# Mutating a minibinder against a DUF4258 protein

The target is a bacterial DUF4258 domain-containing protein, or possibly one domain of it. Its binding site spans helices, strands and loops, mixing hydrophobic and charged side chains.

Target sequence: MRKYVLSSHAKTVITERSIKTEWLEQVFAKPDKLDADPDDPDLKHAFGRIAEHGNRVLRVVYNDSVRPIMIVTVYFDRGMRNKP

Starting binder, 93 residues: SLLAFFALGFLSKEGKEKLSKRYAEEIDSLPDYQAHEIVNDLFDAAEEAKKKNGKYFPDSADKYLDSVEKNGKVDKKKLKKIFEDMLKIIKSQ

Predicted structure:
């Protein structure tokens, strides 16, 4: 798995949204879908279903132009539910 | 986050006013994924408020939640209106 760091915002929302580290790392390492951000070429969007959390889709937004990779935010995507 | 703001009651009336005003003013300048993150927070906050006692998410804002997102795309004008309506309710309390 590629090395990553969490942005200040990502650290905060991971705690507030009760996102487990293993969910984040599952999606970051082996996403069900990976898209480039339509406006910012440095950003990627990784999507993955989390079976133990109602098959909700977790979206990991990260900056792939820096090393270590910086995870910008992580949240459950209602629009992608059951669709990765 | 919006979940803590609305569902858990961590902010004072003044804090809720400042946060709602800030989001209402900033929505148009946000990248789409940030606006989308906020919409998902609002849905989560509404669900949590209903579990606890139904008091923190005003009924007048609920009318916009069904139409604020279509196919993963956010209507920023409606999102601003949700925050503007929340401001009116907070100020009336």
């Amino acid at each position: 798995m590629r090395k990553y760091v969490l942005s200040s915002h990502a650290k905060t929302v991971i705690t507030e949204r009760s996102i487990k580290t293993e969910w984040l790392e599952q999606v970051f390492a082996k996403p069900d879908k990976l898209d480039a951000d339509p406006d910012d070429p440095d950003l990627k969007h990784a999507f993955g279903r989390i079976a133990e959390h109602g098959n909700r889709v977790l979206r990991v937004v990260y900056n792939d132009s820096v090393r270590p990779i910086m995870i910008v935010t992580v949240y459950f995507d209602r629009g992608m539910r059951n669709k990765p | 986050s919006l979940l803590a703001f609305f569902a858990l009651g961590f902010l004072s009336k003044e804090g809720k006013e400042k946060l709602s005003k800030r989001y209402a003013e900033e929505i148009d300048s946000l990248p789409d994924y940030q606006a989308h993150e906020i919409v998902n927070d609002l849905f989560d906050a509404a669900e949590e408020a209903k579990k606890k006692n139904g008091k923190y998410f005003p009924d007048s804002a609920d009318k916009y939640l069904d139409s604020v997102e279509k196919n993963g795309k956010v209507d920023k004008k409606k999102l601003k209106k949700i925050f503007e309506d929340m401001l009116k309710i907070i100020k009336s309390q």

All structures and binding effects here are computed, not measured. Mutations always refer to the binder, and each variant is compared with the parent sequence, the best design so far.

## D32S, D66K, I89N

Are these mutations tolerated without loss of predicted affinity?

Prediction: Yes, and affinity improves. On binder helix 3, D32 sits near the like charge of target D39, whereas S32 hydrogen-bonds to it, plausibly relieving repulsion. Binder D44 gains a salt bridge with target R78. Positions 66 and 89 make no steady contact, but credit cannot be apportioned. All three carry forward.

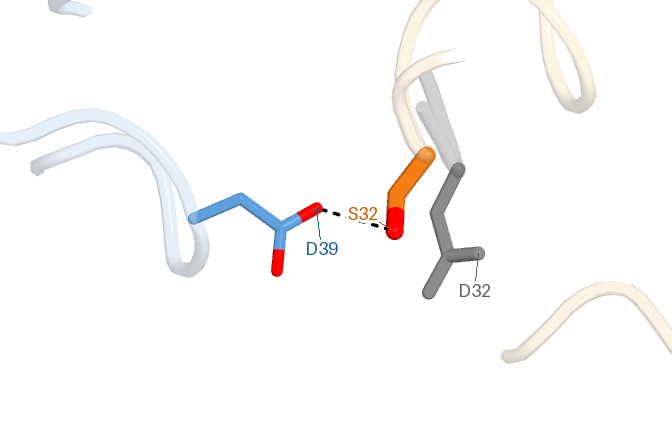
D32S beside target D39, with the old side chain gray, the new one orange and the target's residues blue. Throughout, dashed lines are the polar contacts of just the one model drawn; the text goes by what most predictions agree on, which may be fewer bonds.

## S32Y, Y33H, D44K

Does this variant give the target a stronger predicted partner?

Prediction: No, a far weaker one, with no reliable pose. In the parent sequence, S32 bonds to target D39, Y33 rests against target L43, V61, V72 and T73, and D44 pairs with target R78. Histidine may suit that largely hydrophobic patch poorly, and lysine could repel the arginine.

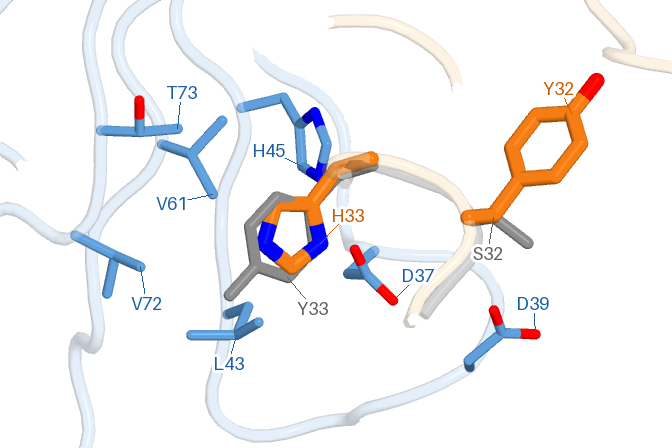
Y33H and S32Y, overlaid on the earlier pose, near target D39, L43, V61 and V72.

## K50A, K91E

Consider K50A and K91E. Do they raise, lower or preserve modelled binding?

Prediction: They raise it, and both are kept. Neither position, on helices 3 and 5, steadily touches the target, so the effect is probably indirect. Binder N40 gains a hydrogen bond to the target F76 backbone, and binder D62 now packs and pairs with target R78.

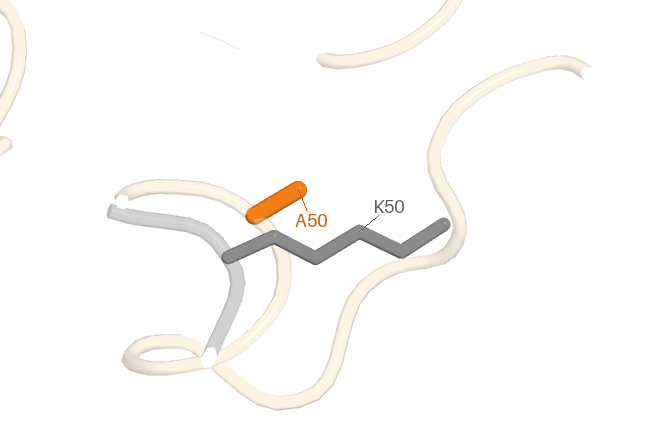
K50A, with no target residue close enough to draw.

## E37K, D44E, F57V, E69D

Do these mutations help or harm predicted binding?

Prediction: They harm it greatly, leaving placement uncertain. The parent's E37, on helix 3, hydrogen-bonds to target H9 and T73 and pairs with target R17, so reversing its charge is a likely culprit. Binder D44 and F57 contact target R78, and E69 pairs with target R59, so their mutations could also contribute.

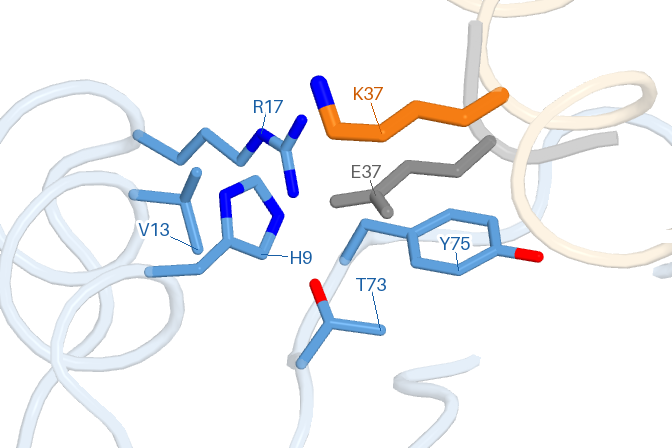
E37K, overlaid on the earlier pose, near target H9, R17, T73 and Y75.

## H36Y, D41I, D44K

Does predicted affinity survive these helix 3 mutations?

Prediction: No, it falls sharply, and no dependable pose emerges. The variant removes the acids that pair with target R17 and R78, which may matter more than replacing H36, a hydrogen-bond partner of target Y75.

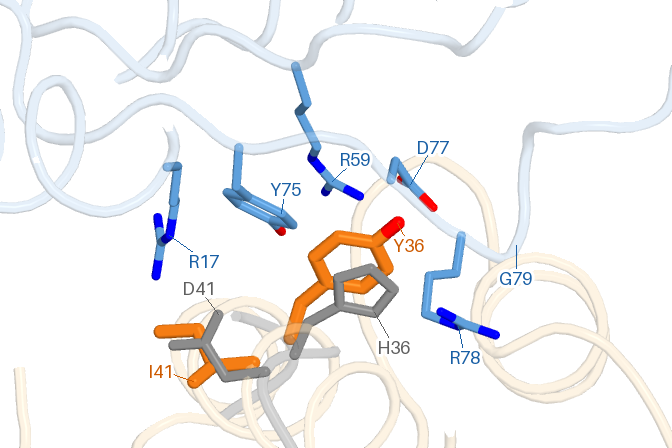
H36Y and D41I, overlaid on the earlier pose, near target R17, Y75 and R78.

## H36I, K78E, M86L

Is this variant expected to be a stronger partner than the parent sequence?

Prediction: Yes, a stronger one, and it becomes the parent sequence. The contacts do not explain why. I36 gives up the hydrogen bond to target Y75 and only grazes it and target R59. Binder S32 and L65 also lose contacts, while positions 78 and 86, on helix 5, make no steady ones.

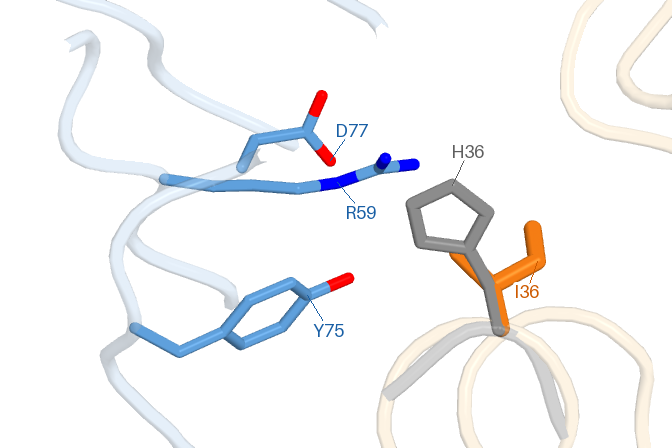
H36I near target R59, Y75 and D77.

## E47R, F57S, D62M

Consider this trio. Does computed binding rise, fall or hold?

Prediction: It falls steeply. All three original residues contact target R78, E47 and D62 through salt bridges, and D62 also pairs with target R81. R47 and S57 lose steady contact, and M62 merely brushes R78. These arginines appear to favor acidic neighbors.

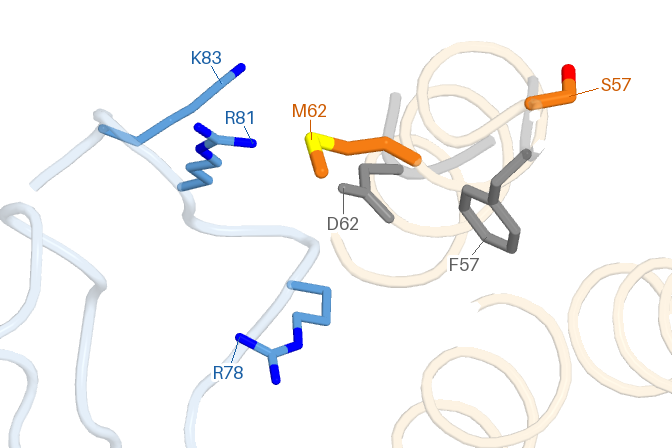
D62M and F57S near target R78, R81 and K83.

## Y33F, E37Y, D44G, K66Y

Is this combination predicted to help or harm binding?

Prediction: It harms it severely, and the pose is unresolved. Y37 and G44 lack the charges that pair with target R17 and R78, and glycine can weaken a helix. The variant also alters Y33 at the hydrophobic patch and K66 beside target G79, so blame is uncertain.

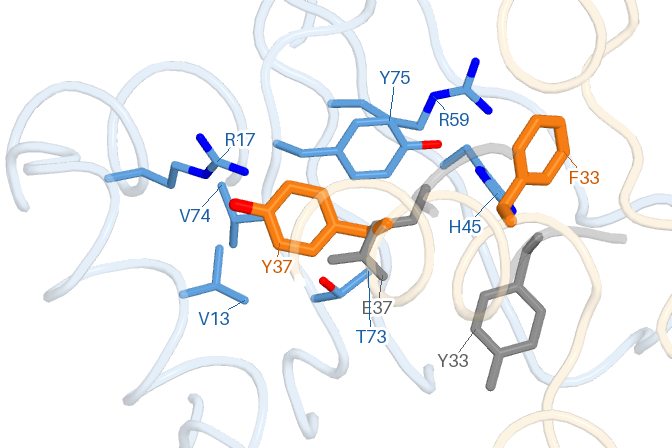
E37Y and Y33F near target R17, H45, T73 and Y75.

## Y33R, K73P

Are these mutations tolerated without a predicted cost in affinity?

Prediction: No, much affinity is lost, with no convincing pose. Arginine would bring charge to target L43, V61 and V72, where the tyrosine ring packs. Proline removes the loop lysine that touches target P38 and pairs with target D39. Either could be responsible.

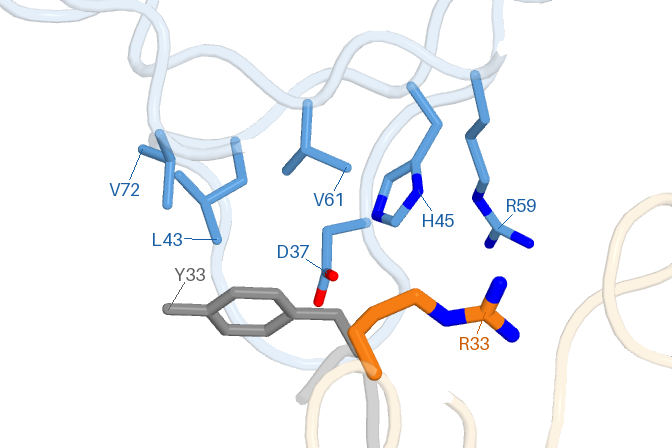
Y33R, overlaid on the earlier pose, near target L43, V61 and V72.

## E37K, K73F

Does the target gain a stronger modelled partner here?

Prediction: No, a much weaker one that cannot be placed reliably. Lysine again replaces the acid facing target R17, suggesting repulsion, though F73 also cannot keep the salt bridge with target D39.

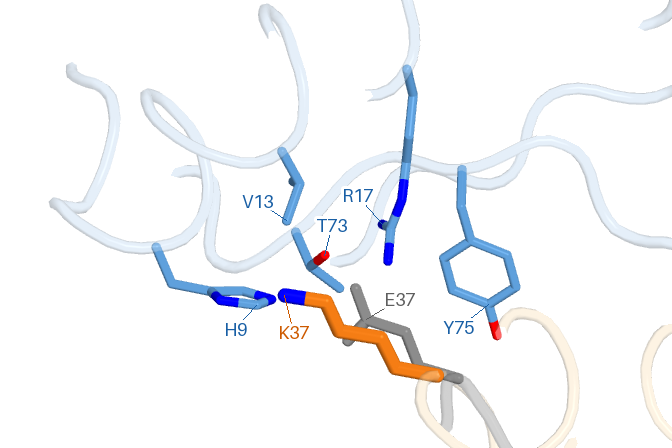
E37K, overlaid on the earlier pose, among target H9, V13, R17 and T73.

## E26D, S67E

Consider this pair. Does it raise, lower or preserve expected binding?

Prediction: It raises it, and both mutations carry forward. Neither position, on helices 2 and 4, holds a target contact. Binder S32 regains target D39 and L65 regains target R78, but other contacts fade, leaving the cause unclear.

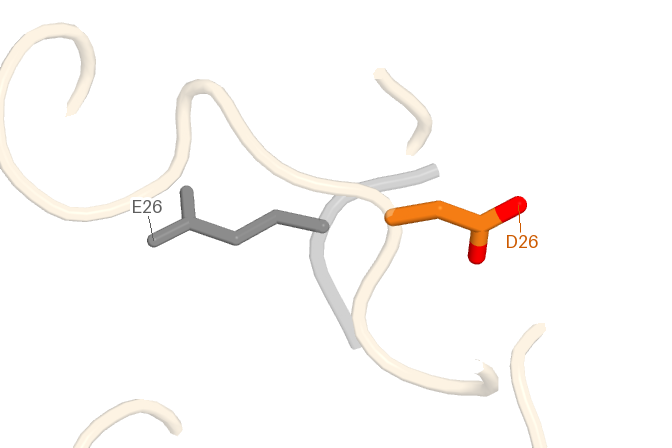
E26D, with no target residue within drawing range.

## F43L, E47H, L65F, E69K

Do these mutations help or hurt computed binding?

Prediction: They hurt it badly. L43 and H47 both lie against target R78, but the E47 salt bridge disappears, and F65 touches target G79 instead of R78. On helix 4, K69 turns a salt bridge with target R59 into a like-charge encounter, and binder D62 loses target R81. Poorer charge pairing plausibly contributes.

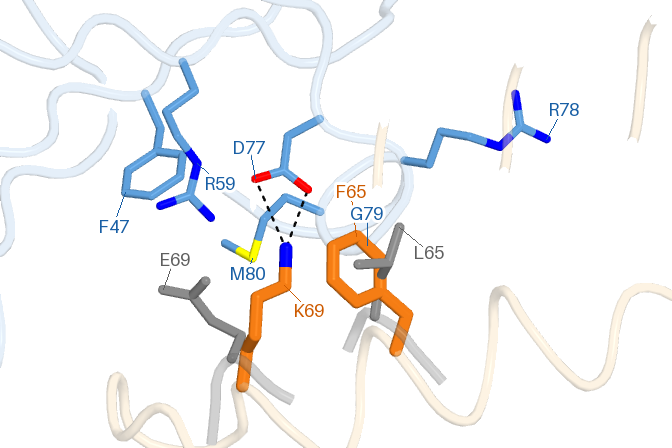
E69K and L65F near target R59, R78 and G79.

## S20I, D59S, K63E, F83L

Is predicted affinity maintained with these mutations?

Prediction: Yes, and it even improves, making this the parent sequence. None of these positions steadily contacts the target. However, binder R22 now packs against target H9 and V13, and Y23 against H9, suggesting that helix 2 indirectly gains a closer fit.

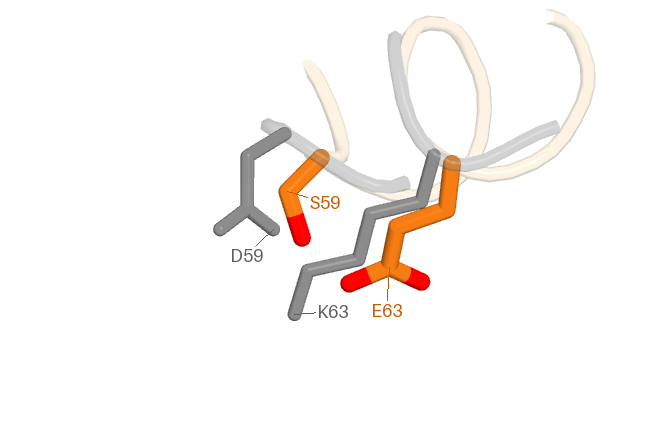
D59S and K63E, with no target residue near enough to show.

## F57Y, A61Y, D62W, E69I

Should this variant be a stronger partner, according to the prediction?

Prediction: No, a far weaker one. F57 and A61 skim target R78 and D62 pairs with target R78 and R81, but their aromatic replacements make no steady contact. I69 packs against target R78 and G79 while giving up the target R59 salt bridge. Bulk seems a poor substitute for charge here.

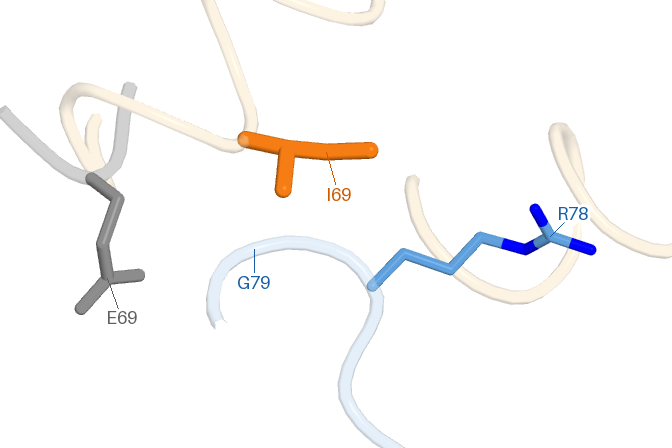
E69I near target R78 and G79, with the old binder overlaid on the new pose.

## Y33F, F57W

Consider these aromatic swaps. Is modelled binding raised, lowered or preserved?

Prediction: It is lowered greatly, although F33 keeps the same hydrophobic partners and W57, like F57, just grazes target R78. Binder Y23 loses target H9, and D62 loses its target R81 salt bridge. The missing hydroxyl or larger ring may be responsible, but the contacts cannot say which.

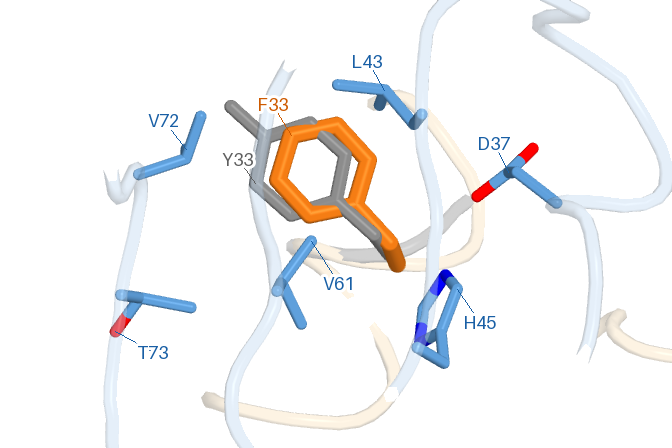
Y33F near target L43, H45, V61 and V72.

## S32F, D44E

Does this pair help or harm predicted binding?

Prediction: Neither, really, so the parent sequence stays. F32 trades the hydrogen bond to target D39 for packing against target P38, D39 and H45. E44 keeps the target R78 salt bridge and reaches target R56 too. Gains and losses may cancel.

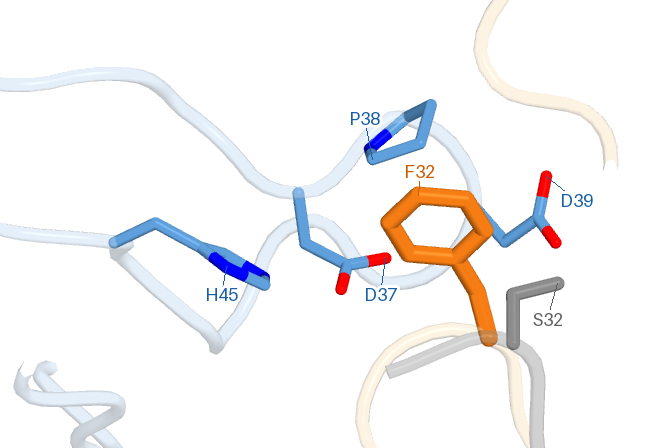
S32F near target P38, D39 and H45.

## R22K, F43N, F57Y

Can the binder take these mutations without losing predicted affinity?

Prediction: No, it loses a great deal, and the pose shifts. K22 drops the arginine's packing against target H9 and V13 and its salt bridge with target E16, while binder Y23 loses target H9 and R17. N43 still touches target R78, but Y57 does not. Detachment of helix 2 may contribute.

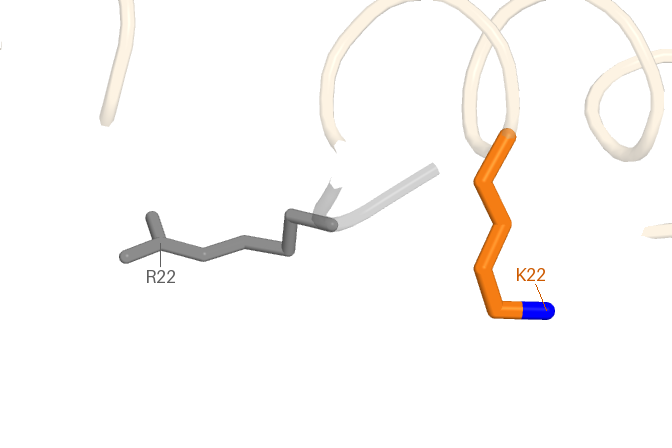
R22K, with the old binder overlaid on the new pose and no target residue close enough to draw.

## What the predictions favor

The best design is the S20I, D59S, K63E, F83L variant, including all mutations kept before it. It is predicted to bind far better than the start, with a confidently modelled interface.

Final sequence: SLLAFFALGFLSKEGKEKLIKRYAEDIDSLPSYQAIEIVNDLFDAAEEAAKKNGKYFPSSADEYLKEVEKNGKVDKKELKKILEDLLKNIESQ

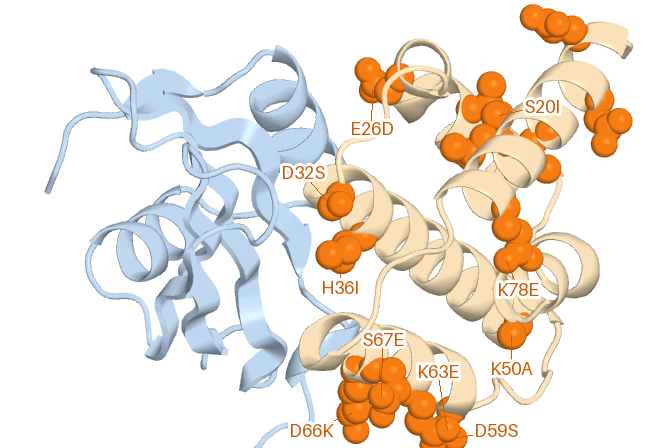
The final complex, target pale blue and binder pale orange, with side chains that differ from the start as orange spheres.

The predictions favor binder acids facing the target's arginines: E37 and D41 at R17, D44, E47 and D62 around R78, and E69 at R59. Binder N40 hydrogen-bonds to the target backbone, while F43 and L65 supply nonpolar packing against target R78. Tyrosine is favored at binder position 33, against target L43, V61 and V72, and binder R22 and Y23 extend the interface to target H9.

Binder position 32 accepts neutral serine or, alongside D44E, phenylalanine, and position 36 can do without its hydrogen bond. The predictions discourage removing or reversing the interface acids and replacing Y33, R22 or F57. Because mutations always come in groups, these preferences remain inferences.